# Binder edits at a loop and its flanking helices on ECs1072

The binder covers a loop and the helical surface on either side of it in the target, an ECs1072 family phage-associated protein from Enterobacterales.

Target sequence: MRHVKYSDLYQAHLDTIHEVRAIPKMGLVSRDDLDQVKNRAVLLTTLDVVLAIHRQEHGSAFNPLQGKAALSHLLLQLYNWSGDQVRALSLEDILIALQKKLDIKNQPQSYRNFLDEIHANTFIVAFDDFINEEWNPNHSKEYLLMPAE

Starting minibinder: SSKVKELFKLMEENKANAPIPVDDHKKLVEMARDPKVSDDEVYDELVRILTEYGKYRTEEGKKIILDFLKKLKKEKNFKEIVLDFLDEKAKMNQ

Predicted starting complex, target first:
């Protein structure tokens, strides 16, 4: 399993969050703004890892659970929510519903090693809100080609 | 300087640029101006900031930029190059 893809995915989330929140990507920026971006990027990268693992575990050649289909299947298994109910969820609702699954302790060792490398435990300043566009689920297709065991 | 322009060109080519926290910028400027602070100490702090806050599309691009910084460290005017880089970063807010 290649760990390099986690860093590329994390950086893609950083870029998207900078753009959506209009936080400058260049020049001098407040530490809190930068730390909030990193905090959110870790959360969204973790979501992508959770969904990639679910896809690997439950997808098939005939229904690979691509895109948001993995999210729908996971929430159906956990809560018996319909596809229509899942489709109506905001990003905030998704993250709340999956809070136990998103616990870092539940993640593969390869991903936890990546988080240690970037010192993710120091990104403790979070944004107060969520913006749906912060999460681009298509980022994971490029970078999580072979999830860790 | 031409070295700073080359660094920014490498960042642009690799779709990387690093925002720098305001307080870290101030501290690094003070370090680079202090004759008691070594080139190694300035280099280590610059690399820390660029690694921690830099946005790199790929690990390959990150390596290219960090390798270039290692080459800059060998320049006899390394602190002046760092100060010029930090000045250009501050101008980006203008």

The target's loop, Pro24 to Ser30, includes the nonpolar Met26, Leu28 and Val29. One flank presents Leu14, Asp15 and His18, and the other Arg31, Leu34, Asp35 and Lys38. Every structure and effect described here is computed, not measured. All edits are to the binder, and each round is compared with the current lead, initially the starting design.

## The central loop and its surroundings

In round 1, Pro19→Asp/Arg57→Lys is predicted to be a major setback for binding. Pro19 nestles among the target's Lys25, Met26, Val29 and Leu34, whereas Arg57 only grazes the target. The variant has no reliable pose, so any explanation is an inference, but a carboxylate seems ill suited to this largely nonpolar site.

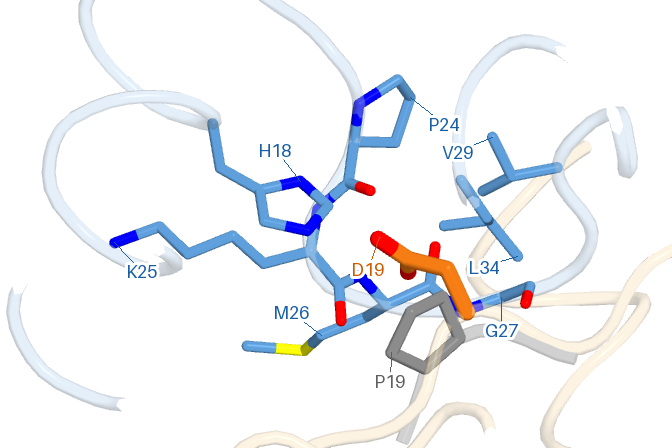
Pro19→Asp overlaid on the earlier pose near target Lys25, Met26, Val29 and Leu34, with the old side chain gray, the new one orange and target residues blue. Here and below, any dashes link polar atoms that lie close in one sampled model; only those that persist from model to model count as bonds in the text.

The round 2 sequence, containing Val22→Leu/Asp24→Ile, is predicted to bind more loosely. In the lead, Val22 touches target Leu28 and pairs its backbone with target Val29, while Asp24 forms a salt bridge with target Arg31. The new pose is uncertain, but isoleucine cannot supply that charge.

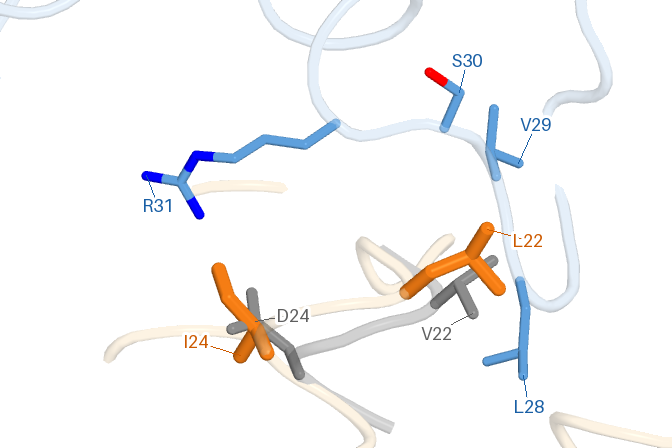
Val22→Leu/Asp24→Ile beside target Leu28, Val29 and Arg31.

If we introduce Ala90→Trp in round 3, we see looser predicted binding. Ala90, in the binder's last helix, rests against target Leu28. No dependable pose emerges, perhaps because an indole ring needs far more room than a methyl group.

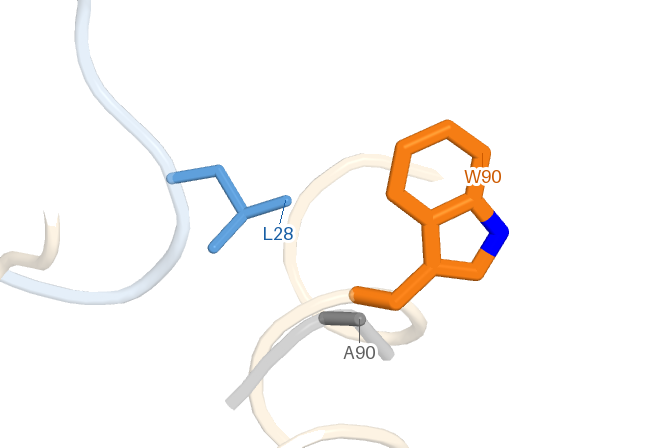
Ala90→Trp beside target Leu28.

Round 4 modifies the binder through Pro19→Gln/Tyr53→His/Arg57→Lys, and its predicted affinity falls sharply. Tyr53 hydrogen-bonds to target Arg31 and lies against target Leu34 and Lys38. The shorter histidine may not span these partners, although the uncertain pose and simultaneous edits leave the cause open.

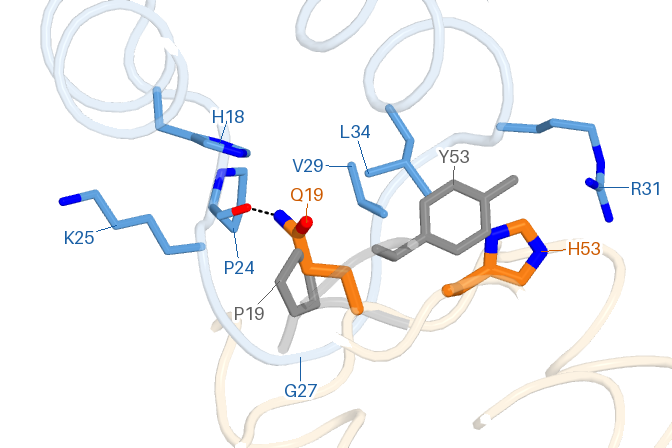
Pro19→Gln/Tyr53→His near target Val29, Arg31 and Leu34.

Round 5's Pro19→Ser/Ile20→Phe/Asp24→Gln counts as a heavy loss for predicted binding. Ile20 touches target Leu28, and its backbone hydrogen-bonds to those of target Gly27 and Val29. The variant cannot be placed reliably. Losing the neighboring proline's rigidity might disturb this pairing, and glutamine lacks the charge to complement target Arg31.

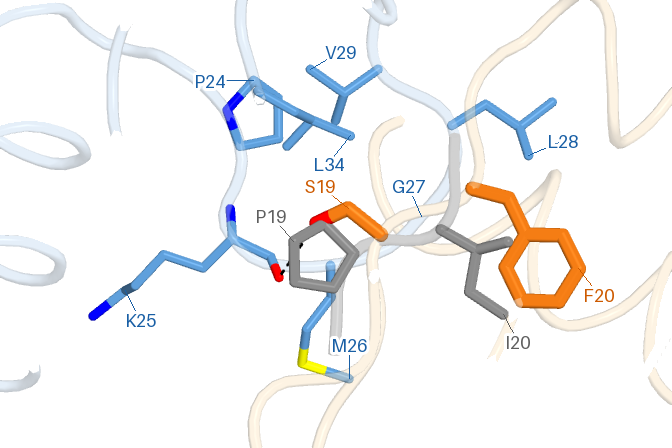
Pro19→Ser/Ile20→Phe near target Gly27, Leu28 and Val29.

## The segment facing the flanking helices

The sequence with Glu52→Lys/Tyr56→Arg/Glu59→Lys, in round 6, is expected to bind more weakly. Glu52 forms a salt bridge with target Lys38, while Tyr56 and Glu59 hydrogen-bond to target Gln11 and Ser7, respectively. The resulting pose is unresolved, but placing lysine opposite lysine could turn attraction into repulsion.

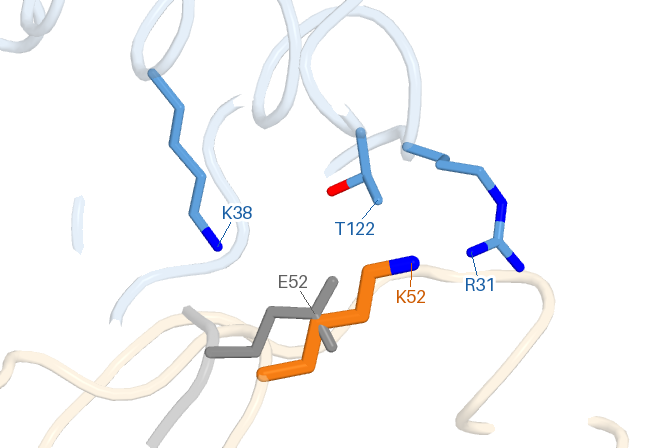
Glu52→Lys near target Arg31 and Lys38.

If we introduce Tyr56→Phe/Glu59→Met in round 7, predicted binding stays about level, and the lead stands. Neither new residue keeps a consistent target contact, while binder Asn93 gains a hydrogen bond to the backbone of target Met26. The lost bonds to target Gln11 and Ser7 therefore appear dispensable.

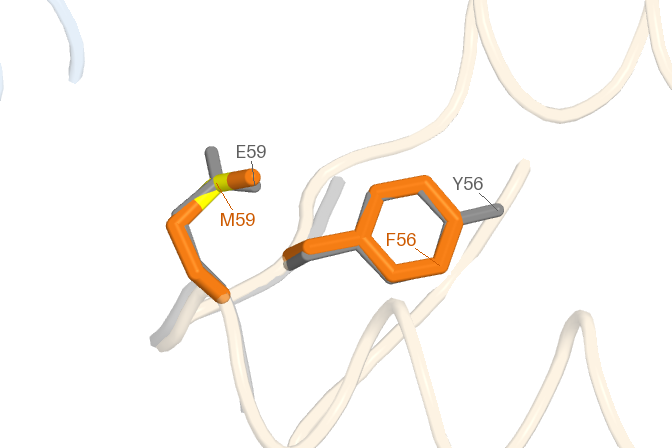
Tyr56→Phe/Glu59→Met, with the old binder overlaid on the new pose and no target residue close enough to draw.

## The binder's proline loop and adjoining helix

Round 8 alters the binder through Pro19→Met/Ile20→Thr/Pro21→Asp, and its computed affinity falls. Pro21 normally leans on target Arg31 and Leu34. The variant's placement is doubtful, and removing both prolines may loosen the stretch that pairs with the target's backbone.

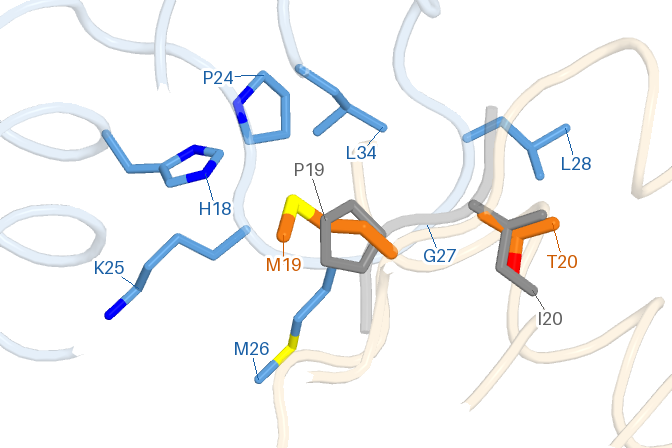
Pro19→Met/Ile20→Thr near target Met26, Gly27, Leu28 and Leu34.

Ile20→Val, in round 9, rates as neutral for predicted binding and is not kept. Valine preserves both backbone bonds and the contact with target Leu28, so isoleucine's extra carbon seems unnecessary. Elsewhere, the hydrogen bonds from binder Tyr56 and Glu59 disappear.

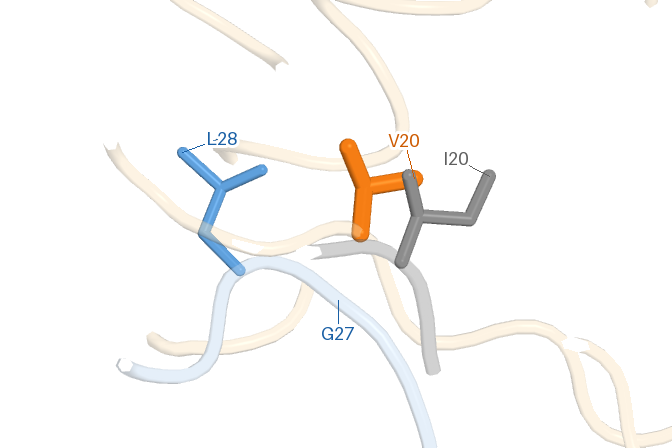
Ile20→Val beside target Gly27 and Leu28.

The round 10 sequence, containing Asp24→Pro, is predicted to bind far more loosely. Proline cannot maintain the salt bridge to target Arg31, and it may also distort the binder's second helix. Without a trustworthy pose, these effects cannot be separated.

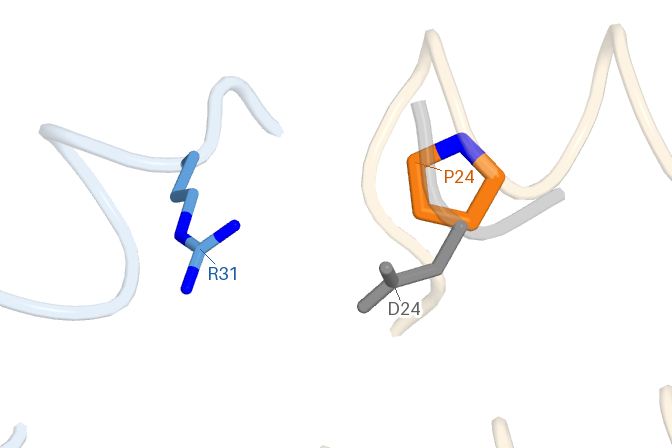
Asp24→Pro beside target Arg31.

## The Leu14 patch and the central loop

If we introduce Lys55→His in round 11, we see tighter predicted binding, and this variant becomes the current lead. Lys55 touches target Leu14 and forms a salt bridge with target Asp15, but also sits near the positive target Lys25. Histidine gives up the bridge and settles against target Leu14 and His18. A mostly neutral ring plausibly retains packing while easing repulsion.

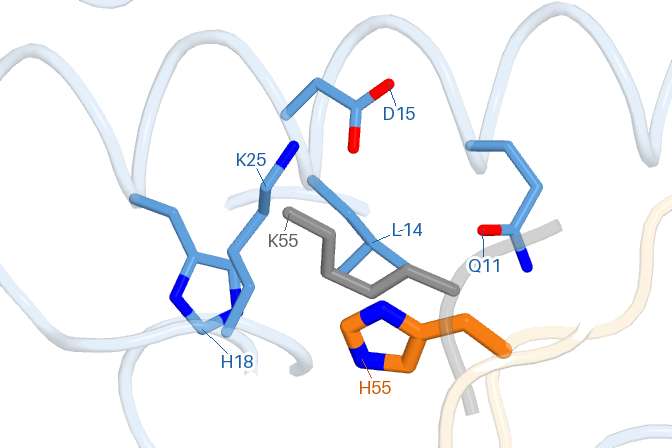
Lys55→His among target Leu14, Asp15, His18 and Lys25.

Round 12 modifies the binder through Val22→Leu, and its predicted affinity holds roughly steady, leaving the lead unchanged. Leucine keeps the packing against target Leu28 and Val29 and the backbone pairing. Salt bridges appear from binder Asp23 to target Arg31 and from binder Arg57 to target Asp15, without evident benefit. This tolerance points toward Asp24→Ile as the problem in round 2, although the backgrounds differ.

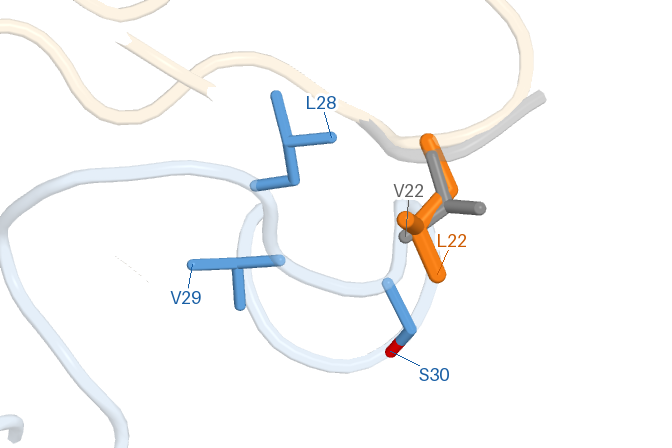
Val22→Leu beside target Leu28, Val29 and Ser30.

In round 13, Asn17→Asp/Pro19→Ser/Asn93→Met amounts to a large predicted loss. Asn17 only brushes the target, but Asn93 lies against target Gly27 and Leu28 and hydrogen-bonds to the latter's backbone. No convincing pose forms. Losing that polar side chain, the Pro19 packing or both could be responsible.

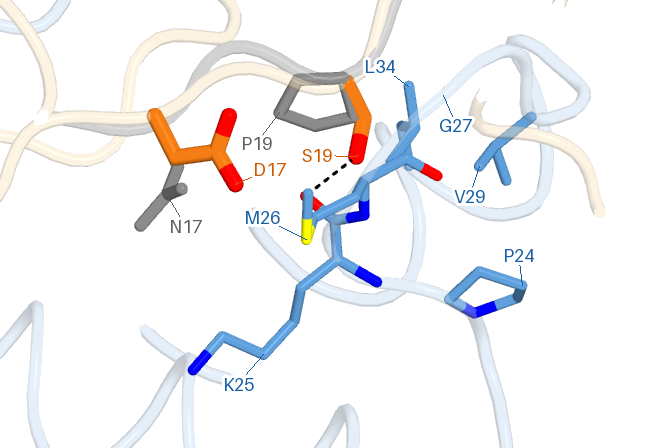
Asn17→Asp/Pro19→Ser near target Lys25, Met26 and Leu34.

The sequence carrying Pro19→Asn/Tyr53→His/His55→Met, in round 14, is expected to bind much more weakly. In the current lead, Tyr53 touches target Leu34 and hydrogen-bonds to target Asp35. Three rings that pack against the target are replaced together, and the unreliable pose singles out none of them.

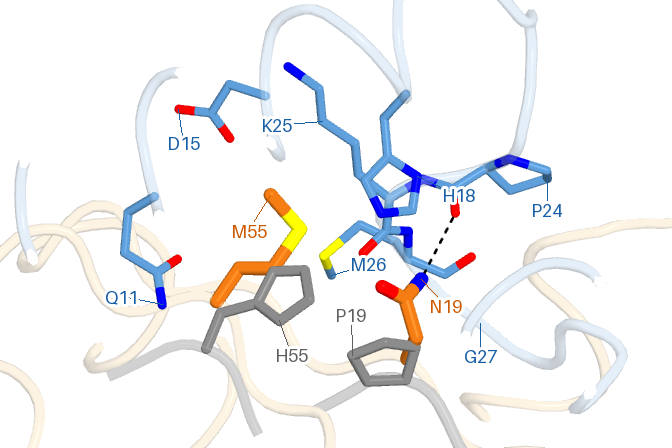
Pro19→Asn/His55→Met near target Asp15, His18, Lys25 and Met26.

## The rim of the interface

If we introduce Arg57→Phe/Lys89→Ser in round 15, predicted binding tightens, and both edits enter the lead. Before and after, position 57 only skims target Asp8, and position 89 target Gly27 and Leu28, so their own contacts do not explain the gain. Elsewhere, binder Phe8 meets target Met26, and binder Asn17 and Ala18 engage target Lys25, while binder Pro19 and Asn93 lose some packing.

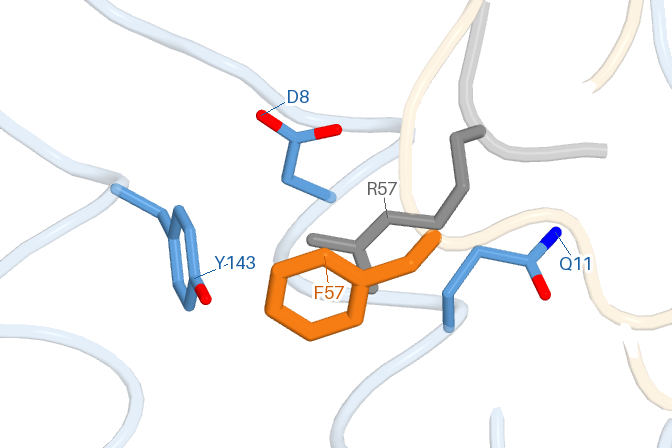
Arg57→Phe near target Asp8, Gln11 and Tyr143.

Round 16 changes the binder through Met11→Phe/Met31→Leu/Phe57→Arg, and its predicted affinity rises, making it the current lead. Binder Phe11 packs against target Met26, which the methionine scarcely reached, while binder Leu31, like its predecessor, stays off the interface. The restored Arg57 forms a salt bridge with target Asp15 despite the nearby target Lys25, and binder Tyr53 adds packing on target Arg31 and Asp35. Fuller nonpolar coverage and the charge pair may both help, but no edit is isolated.

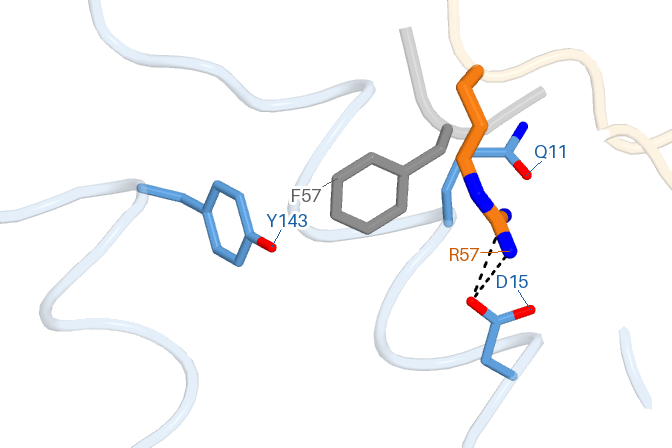
Phe57→Arg near target Gln11, Asp15 and Tyr143.

Round 17's Pro19→Tyr/Arg57→Tyr registers as a severe loss for predicted binding, with no dependable pose. Tyrosine may crowd proline's site among target Lys25, Val29 and Leu34, and at position 57 it cannot form the salt bridge to target Asp15.

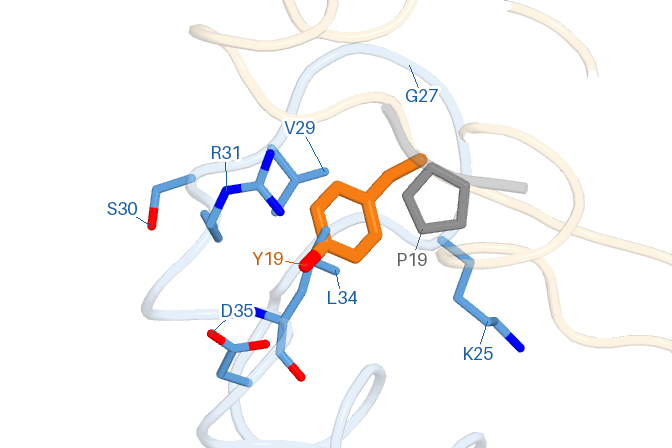
Pro19→Tyr overlaid on the earlier pose near target Lys25, Val29 and Leu34.

## The whole interface

The best design is the round 16 lead, which differs from the start by Met11→Phe/Met31→Leu/Lys55→His/Lys89→Ser. Its interface is modelled with confidence, and it is predicted to bind far better than the starting design.

Final sequence: SSKVKELFKLFEENKANAPIPVDDHKKLVELARDPKVSDDEVYDELVRILTEYGHYRTEEGKKIILDFLKKLKKEKNFKEIVLDFLDESAKMNQ

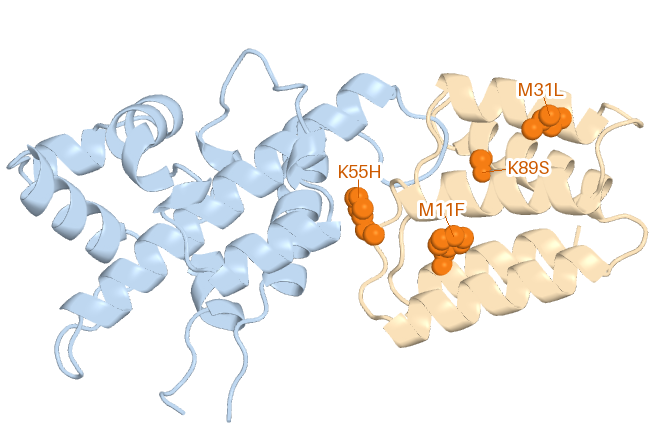
The final complex, with the target pale blue, the binder pale orange and side chains that differ from the start as orange spheres.

The predictions favor a binder that pairs its backbone with target Gly27 and Val29 through positions 20 and 22, where similar aliphatic side chains are tolerated. They favor keeping Pro19 and Pro21 against target Leu34. Every variant replacing Pro19 fares worse, although that edit is never made alone. In the best model, binder Phe8 and Phe11 cover target Met26, and binder Asn93 hydrogen-bonds to the target loop's backbone.

On the flanks, the models favor acidic binder residues (Asp23 and Asp24) facing target Arg31, Tyr53 spanning target Arg31 to Lys38, and histidine rather than lysine at position 55 beside target Leu14. Binder Arg57 can pair with target Asp15, though it appears optional. The changes to avoid, on these predictions, are tryptophan at position 90, proline at position 24 and, less certainly, other uncharged residues at 24 or a positive charge opposite target Lys38.